Interviewer: This site on a Methanomicrobiaceae glutaredoxin mixes hydrophobic side chains with charged groups and exposed backbone. How does a nanobody cover the greasy parts while satisfying the polar ones?

The target is: MEFTHIEGDGHIAVTLFSLSTCGHCKRTKAFLEENGVAYDYIDVDLLDGDTLTEVYDLVKTYNPRGSFPTLVIGERKTVIVGDRLDEIASALELAV

The starting nanobody is: EVQLVESGGGLVQPGGSLRLSCAASGRIFSNHGEGWYRQAPGKGRELVAGIRSLSGDTGYADSVKGRFTISRDNAKNTLYLQMNSLRPEDTAVYYCAFLNFEDLSGEVDMKLYWGQGTLVTVSS

Backbone model:
Amino acid sequence: MEFTHIEGDGHIAVTLFSLSTCGHCKRTKAFLEENGVAYDYIDVDLLDGDTLTEVYDLVKTYNPRGSFPTLVIGERKTVIVGDRLDEIASALELAV
Amino acid sequence: EVQLVESGGGLVQPGGSLRLSCAASGRIFSNHGEGWYRQAPGKGRELVAGIRSLSGDTGYADSVKGRFTISRDNAKNTLYLQMNSLRPEDTAVYYCAFLNFEDLSGEVDMKLYWGQGTLVTVSS
């Protein structure tokens, strides 16, 4: 599977599972970029075949509902589901 | 919950035709896309044909272009695959797949559904 990398402050690993047409996902991407956060994302709805199935199953290991956005932060794999920007800011220790 | 039931498989001679059906039942909240996949013995599952619900755009694997046609009957909530000019290499178990989206507070739930499969055998 191939993630898209967005440049920024990269001392905390940030991975975003998203859907390309999802407003909640777009809001999360915008928030991360406005705050200069480096992250990797994949738009799961643009995948096909076995790759789609594999990535969706991976999402469910973090978020059993299999919903988007699903954000995975740091070594301890802190998972934030949805466009909960206040929780994202806290987990990344942003001064927002 | 959505359930998918494939039908229309069977034994057919090379050059023949079959029409596969995939009937969806249960609550369909928002259909984003549907497709047919196939798996030959000892091989991985491959995409055969897809249709996007919003645009109606269709896509086909190169190996089936011009021979297979995907279509949908919205009134019956049924996905079809018309297979013409069948070849022995089309022999496989055919699966339908259905991608459903539900917009929830702050998130979108994506659910991928698979049918049980229907066997197509193309042989003299």

Designer: Computation supplies every structure here, and every verdict on whether binding rises, falls or holds; nothing is measured. Numbering runs sequentially along each chain, not by an antibody scheme. At the start, the binder works mostly through its CDR3 loop, which lies against the target's Leu19, Cys22, Tyr56 and Phe68 and makes polar contacts with His24, Arg65 and Asp83.

Interviewer: Is any binding penalty predicted from proline in place of the binder's Gly106 and glutamate in place of Met110, both in CDR3?

Designer: Yes, a penalty, and no reliable pose emerges. Gly106 makes a backbone hydrogen bond with the target's Asp83, while Met110 rests against the target's Val44, Tyr56 and Phe68. Proline restricts the backbone and glutamate brings charge to a hydrophobic patch, so either could be responsible. We keep the starting design.

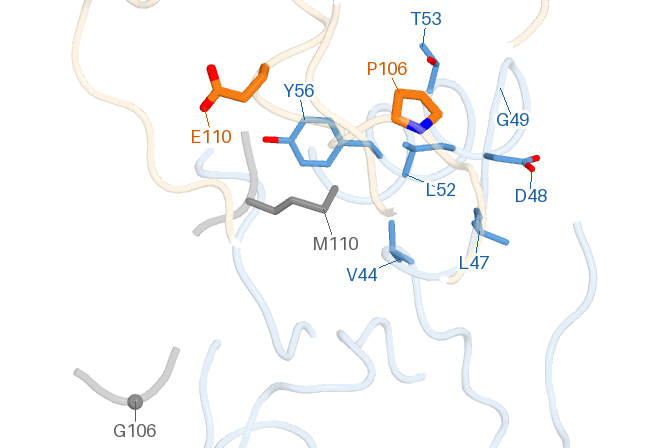
Glutamate at 110 and proline at 106, overlaid on the earlier pose near the target's Val44, Leu52 and Tyr56, with old side chains gray, new ones orange and target residues blue. These views use one predicted model apiece and draw its polar contacts as dashes; a bond that most other predictions lack is treated as absent in the text.

Interviewer: What does the model expect from asparagine in place of Leu104, lysine in place of Gly106, and tyrosines in place of Val108 and Met110?

Designer: Weaker binding, with no dependable placement. Val108 sits against the target's Leu19 and Cys22 and pairs its backbone with Phe68, and Leu104's backbone bonds to the target's His24. Tyrosines may crowd the loop, but these CDR3 replacements can't be judged separately.

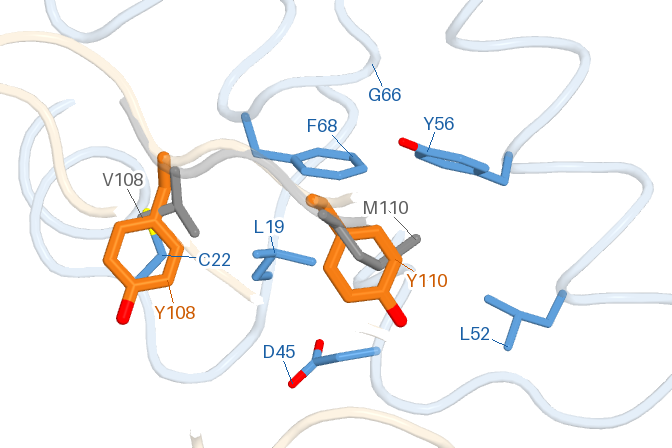
Tyrosines at 108 and 110, with the target's Leu19, Cys22, Tyr56 and Phe68.

Interviewer: Is glutamine in place of Glu107, with asparagine in place of Val108, predicted to be neutral?

Designer: No, detrimental, and the pose is uncertain. Glu107 forms a salt bridge with the target's Arg65 and a hydrogen bond with Ser67. Glutamine removes the charge, while asparagine offers a polar amide where valine provides nonpolar contact. Either might matter.

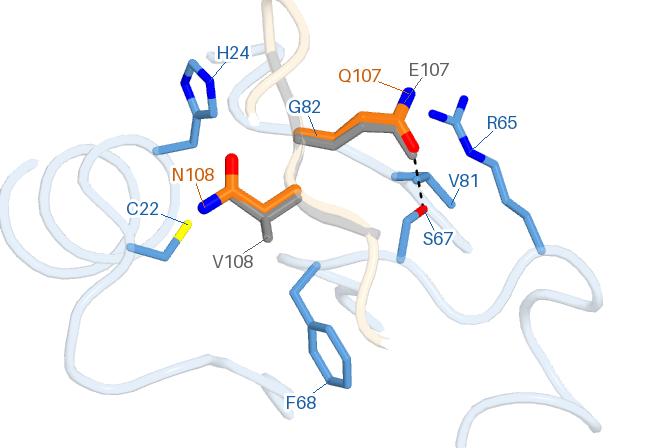
Glutamine at 107 and asparagine at 108, with the target's Cys22, Arg65, Ser67 and Phe68.

Interviewer: Do valine in place of Lys111 and phenylalanine in place of Leu112 leave the computed affinity intact?

Designer: No, it drops, and the binder finds no convincing position. Late in CDR3, Lys111 only grazes the target's Tyr56, whereas Leu112 rests against it. Both new side chains are hydrophobic, so the difficulty may be shape.

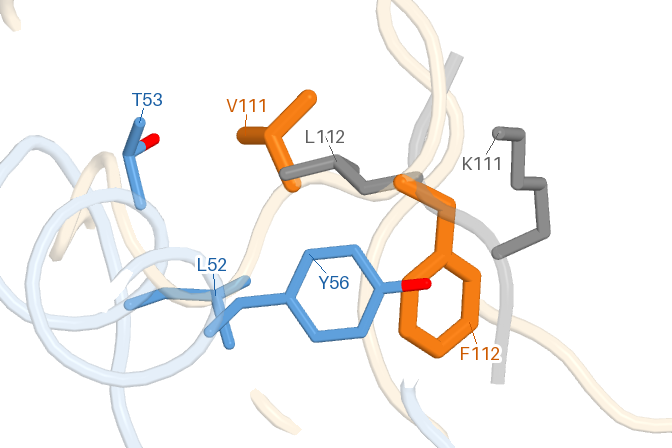
Valine at 111 and phenylalanine at 112, overlaid on the earlier pose beside the target's Leu52, Thr53 and Tyr56.

Interviewer: Predict the consequence of histidine in place of Arg52, in CDR2, and asparagine in place of Met110.

Designer: Probably weaker engagement, again without a trustworthy pose. Arg52 only brushes the target's Asp45. I suspect the loss of methionine's long nonpolar reach toward the target's Tyr56 and Phe68, though that isn't isolated. The starting design remains the current lead.

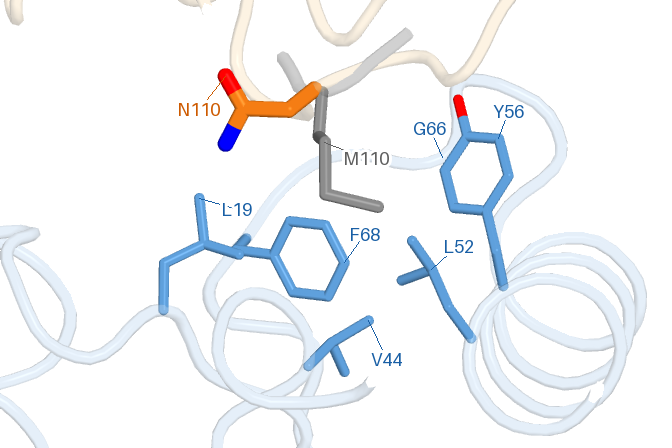
Asparagine at 110, overlaid on the earlier pose near the target's Val44, Tyr56 and Phe68.

Interviewer: Any predicted penalty from tyrosines in place of Arg52 and Glu107?

Designer: None; it's a large bonus. Tyr52 lies against the target's Thr21 and hydrogen-bonds to Asp45, plausibly because a ring with a hydroxyl can do both jobs. Tyr107 stays against the target's Ser67 but gives up the salt bridge. The binder's framework residues Tyr37, Arg45 and Leu47 gain contacts around the target's Asp48 and Gly49, although Asp109 and Met110 lose some packing. This mutant becomes the current lead.

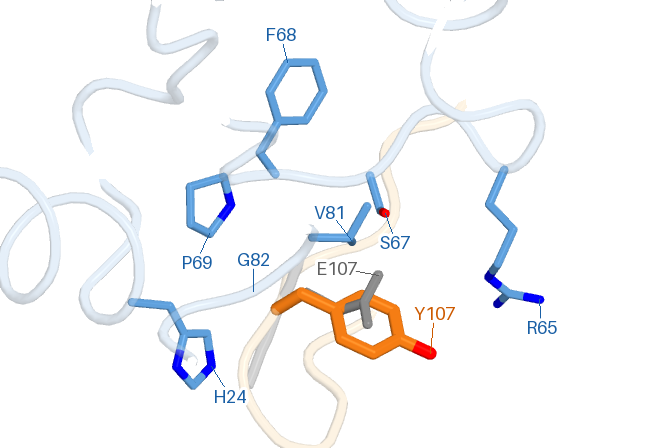
Tyrosine at 107, with the target's His24, Arg65, Ser67 and Val81.

Interviewer: What consequence do tyrosines in place of Val108 and Leu112 have in the model?

Designer: Binding becomes much weaker, with no credible pose. In the current lead, Val108 fits against the target's Leu19 and Cys22, and Leu112 against its Leu52 and Tyr56. Rings may be too bulky for one or both spots. Neither replacement is kept.

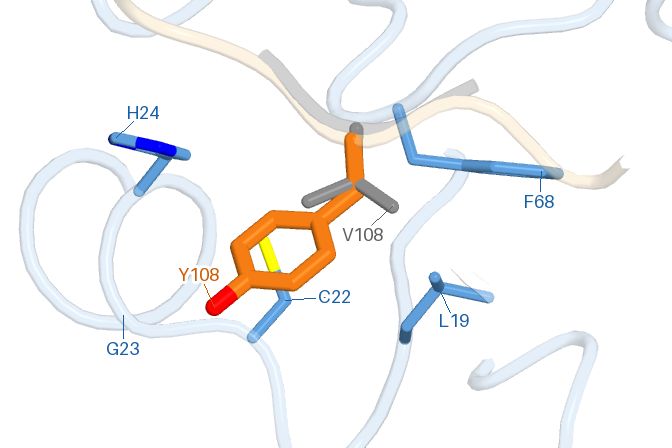
Tyrosine at 108, with the target's Leu19, Cys22, His24 and Phe68.

Interviewer: Are asparagine in place of Leu99, early in CDR3, and serine in place of Leu112 expected to be neutral?

Designer: No, strongly detrimental, and the placement is unresolved. Leu99 leans on the target's Asp45, and Leu112 covers part of a target helix. Small polar side chains probably cannot replace that packing, so both leucines stay.

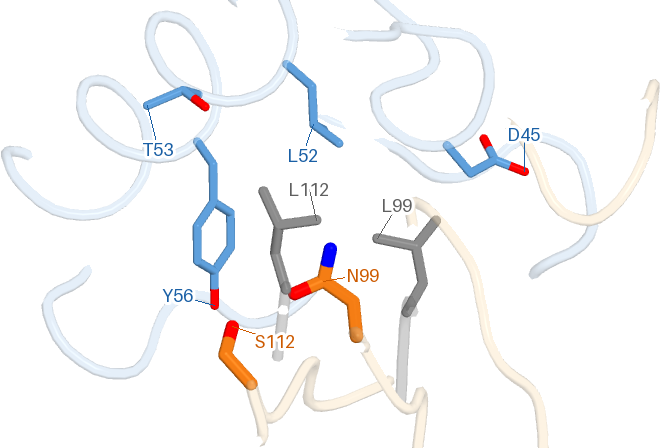
Asparagine at 99 and serine at 112, with the target's Asp45, Leu52 and Tyr56.

Interviewer: Do glutamine in place of Gly106 and glutamate in place of Asp109 leave the predicted affinity intact?

Designer: It actually increases. Gln106 keeps the backbone bond with the target's Asp83 and adds contact with Arg84. Asp109 forms a salt bridge with the target's Arg65; in this model, Glu109 instead lies along Arg65 and Ser67. Extra reach at either position may help. Both enter the current lead.

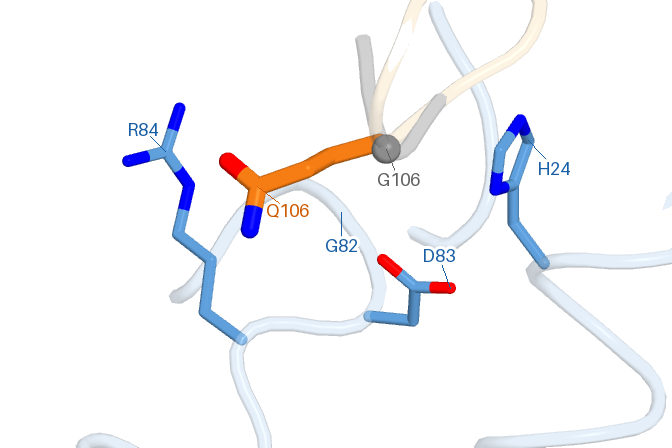
Glutamine at 106, with the target's Gly82, Asp83 and Arg84.

Interviewer: Predict what phenylalanine in place of Leu104 and isoleucine in place of Val108 do to engagement.

Designer: Probably strengthen it. Phe104 retains the backbone bond to the target's His24, and Ile108 has the same partners as valine. Isoleucine might fill the space better, but the unchanged contacts don't explain the gain. Both are carried forward.

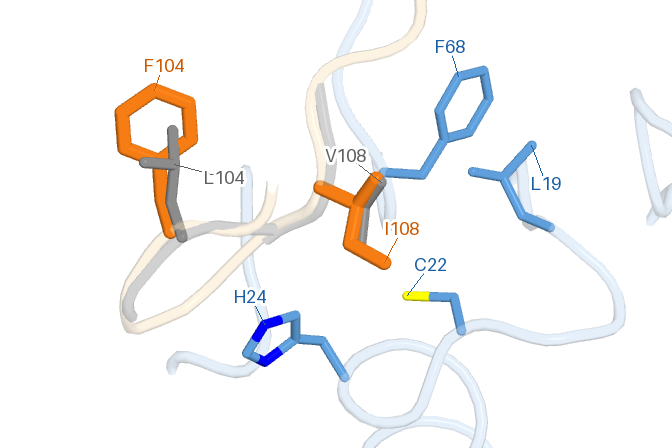
Phenylalanine at 104 and isoleucine at 108, with the target's Leu19, Cys22, His24 and Phe68.

Interviewer: Any computed penalty from lysine in place of Phe104 and tryptophan in place of Tyr107?

Designer: Yes, a penalty. Lys104 keeps its backbone bond to the target's His24, but position 107 loses its own. Like the tyrosine, Trp107 touches the target's Ser67 and Val81, and it adds Gly82. Meanwhile, the binder's Gln106 loses hold of the target's Arg84. The larger ring may shift the loop, though lysine could contribute. The current lead stands.

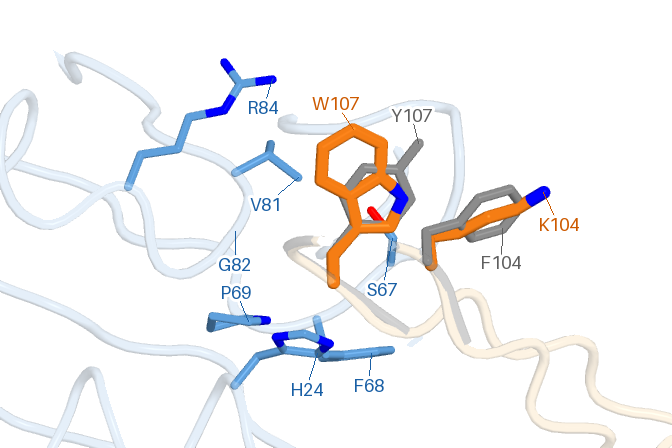
Lysine at 104 and tryptophan at 107, with the target's His24, Ser67, Val81 and Gly82.

Interviewer: What is the expected consequence of asparagine in place of Ile108 and isoleucine in place of Leu112?

Designer: Binding becomes weaker. Asn108 still touches the target's Cys22 and pairs with the Phe68 backbone, but loses Leu19, which the binder's Met110 now reaches. Ile112 keeps leucine's partners. That suggests a need for nonpolar contact at 108, without proving it. We keep neither.

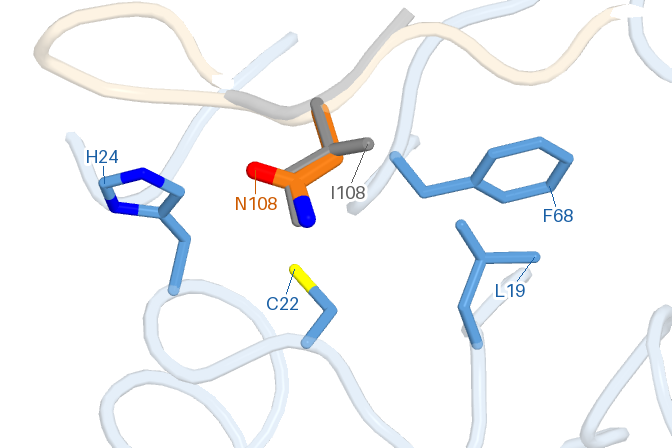
Asparagine at 108, with the target's Leu19, Cys22 and Phe68.

Interviewer: Take glutamine in place of Ser105, arginine in place of Tyr107, aspartate in place of Glu109 and asparagine in place of Leu112. Is that neutral in the model?

Designer: No, it's severely detrimental, and no pose is well supported. In the current lead, Ser105 only skims the target's His24 and Asp83, while Glu109 now shows a salt bridge to Arg65. Arg107 might repel that target arginine, and Asn112 gives up a hydrophobic side chain. Aspartate at 109 appears in earlier leads, so it is a less likely culprit. The mutant is dropped.

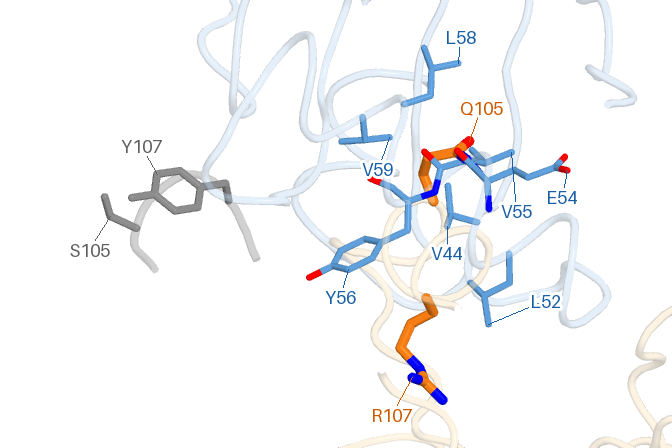
Glutamine at 105 and arginine at 107, overlaid on the earlier pose, with the target's Val44, Leu52 and Tyr56 drawn.

Interviewer: Is predicted affinity intact with methionine in place of Gly33, in CDR1, leucine in place of Phe104, glycine in place of Gln106 and serine in place of Tyr107?

Designer: It rises. Met33 makes a glancing contact with the target's Asp45, where glycine has no lasting partner. Leu104 trades the bond to the target's His24 for contact with Arg65. Gly106 and Ser107 shed side-chain contacts but keep their backbone bonds to the target's Asp83 and His24. The binder's Tyr37 also gains the target's Leu52, and Ile108 gains His24. The loop may settle better, though no single replacement earns the credit. This is now the current lead.

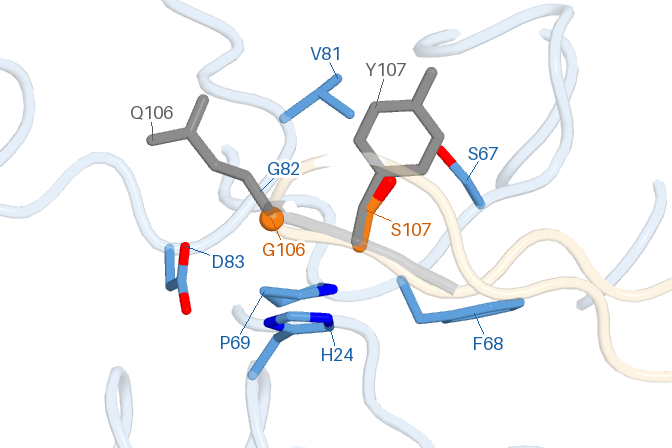
Glycine at 106 and serine at 107, with the target's His24, Ser67, Val81 and Asp83.

Interviewer: Predict the consequence of isoleucine in place of Tyr52 and threonine in place of Glu109.

Designer: Probably much weaker engagement. Ile52 loses the target's Thr21 and Asp45, and Thr109 only grazes Arg65, Gly66 and Ser67, with no salt bridge. The binder's Tyr37, Leu104 and Ser107 lose contacts too. Removing both the tyrosine and the acid seems to loosen the wider interface, so we retain them.

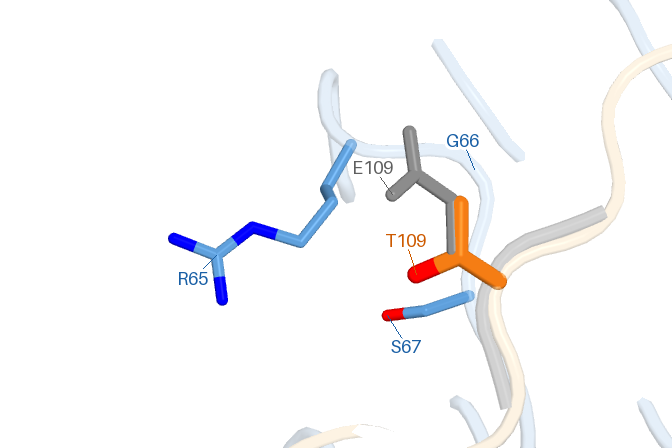
Threonine at 109, with the target's Arg65, Gly66 and Ser67.

Interviewer: Any predicted penalty from tryptophan in place of Leu104 and tyrosine in place of Ser107?

Designer: None to speak of, and no bonus either. Trp104 exchanges contact with the target's Arg65 for a backbone bond to His24. Tyr107 keeps its own backbone bond and adds the target's Arg65, Ser67 and Val81, but the binder's Glu109 loses its packing and salt bridge with Arg65. Gains and losses may cancel. The current lead is unchanged.

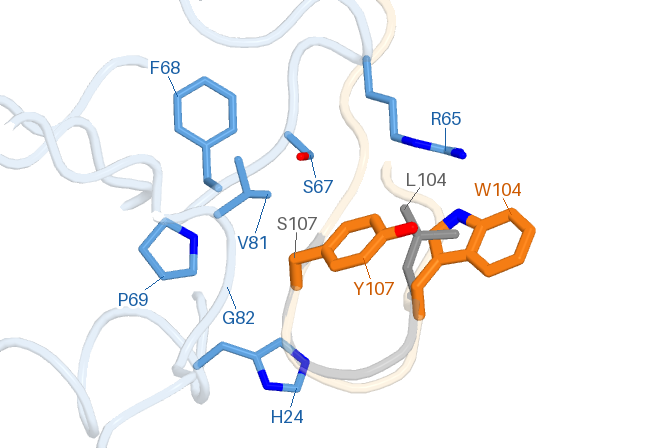
Tryptophan at 104 and tyrosine at 107, with the target's His24, Arg65, Ser67 and Val81.

Interviewer: Which design comes out best overall?

Designer: The current lead, which differs from the start by Met33, Tyr52, Ser107, Ile108 and Glu109. Its interface is confidently modelled, and it is predicted to bind far better.

Its sequence is: EVQLVESGGGLVQPGGSLRLSCAASGRIFSNHMEGWYRQAPGKGRELVAGIYSLSGDTGYADSVKGRFTISRDNAKNTLYLQMNSLRPEDTAVYYCAFLNFEDLSGSIEMKLYWGQGTLVTVSS

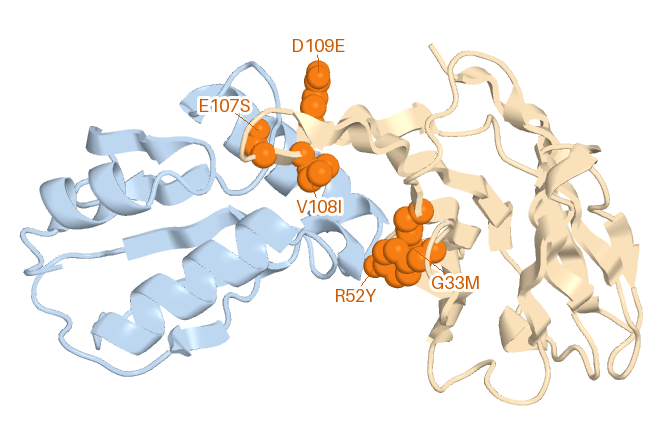
The whole final complex, with the target pale blue, the binder pale orange and side chains that differ from the start shown as orange spheres.

Interviewer: What does this target want from a binder?

Designer: The predictions favor nonaromatic, hydrophobic side chains along CDR3: Ile108 against the target's Leu19 and Cys22, Met110 against its Tyr56 and Phe68, and Leu112 against its Leu52 and Tyr56. Around these, they favor an acid at 109 for the target's Arg65, and Tyr52 for its Thr21 and Asp45. The loop's backbone bonds to the target's His24, Phe68 and Asp83, while the binder's framework covers the target's Asp48 to Thr53 stretch.

Binder positions 104, 106 and 107 accept more variety, though mutants with lysine or arginine there fare worse. Avoid polar or aromatic replacements at 108, 110 and 112, and avoid losing Tyr52 and Glu109 together. Since every mutant combines replacements, these preferences are inferred from patterns rather than established one position at a time.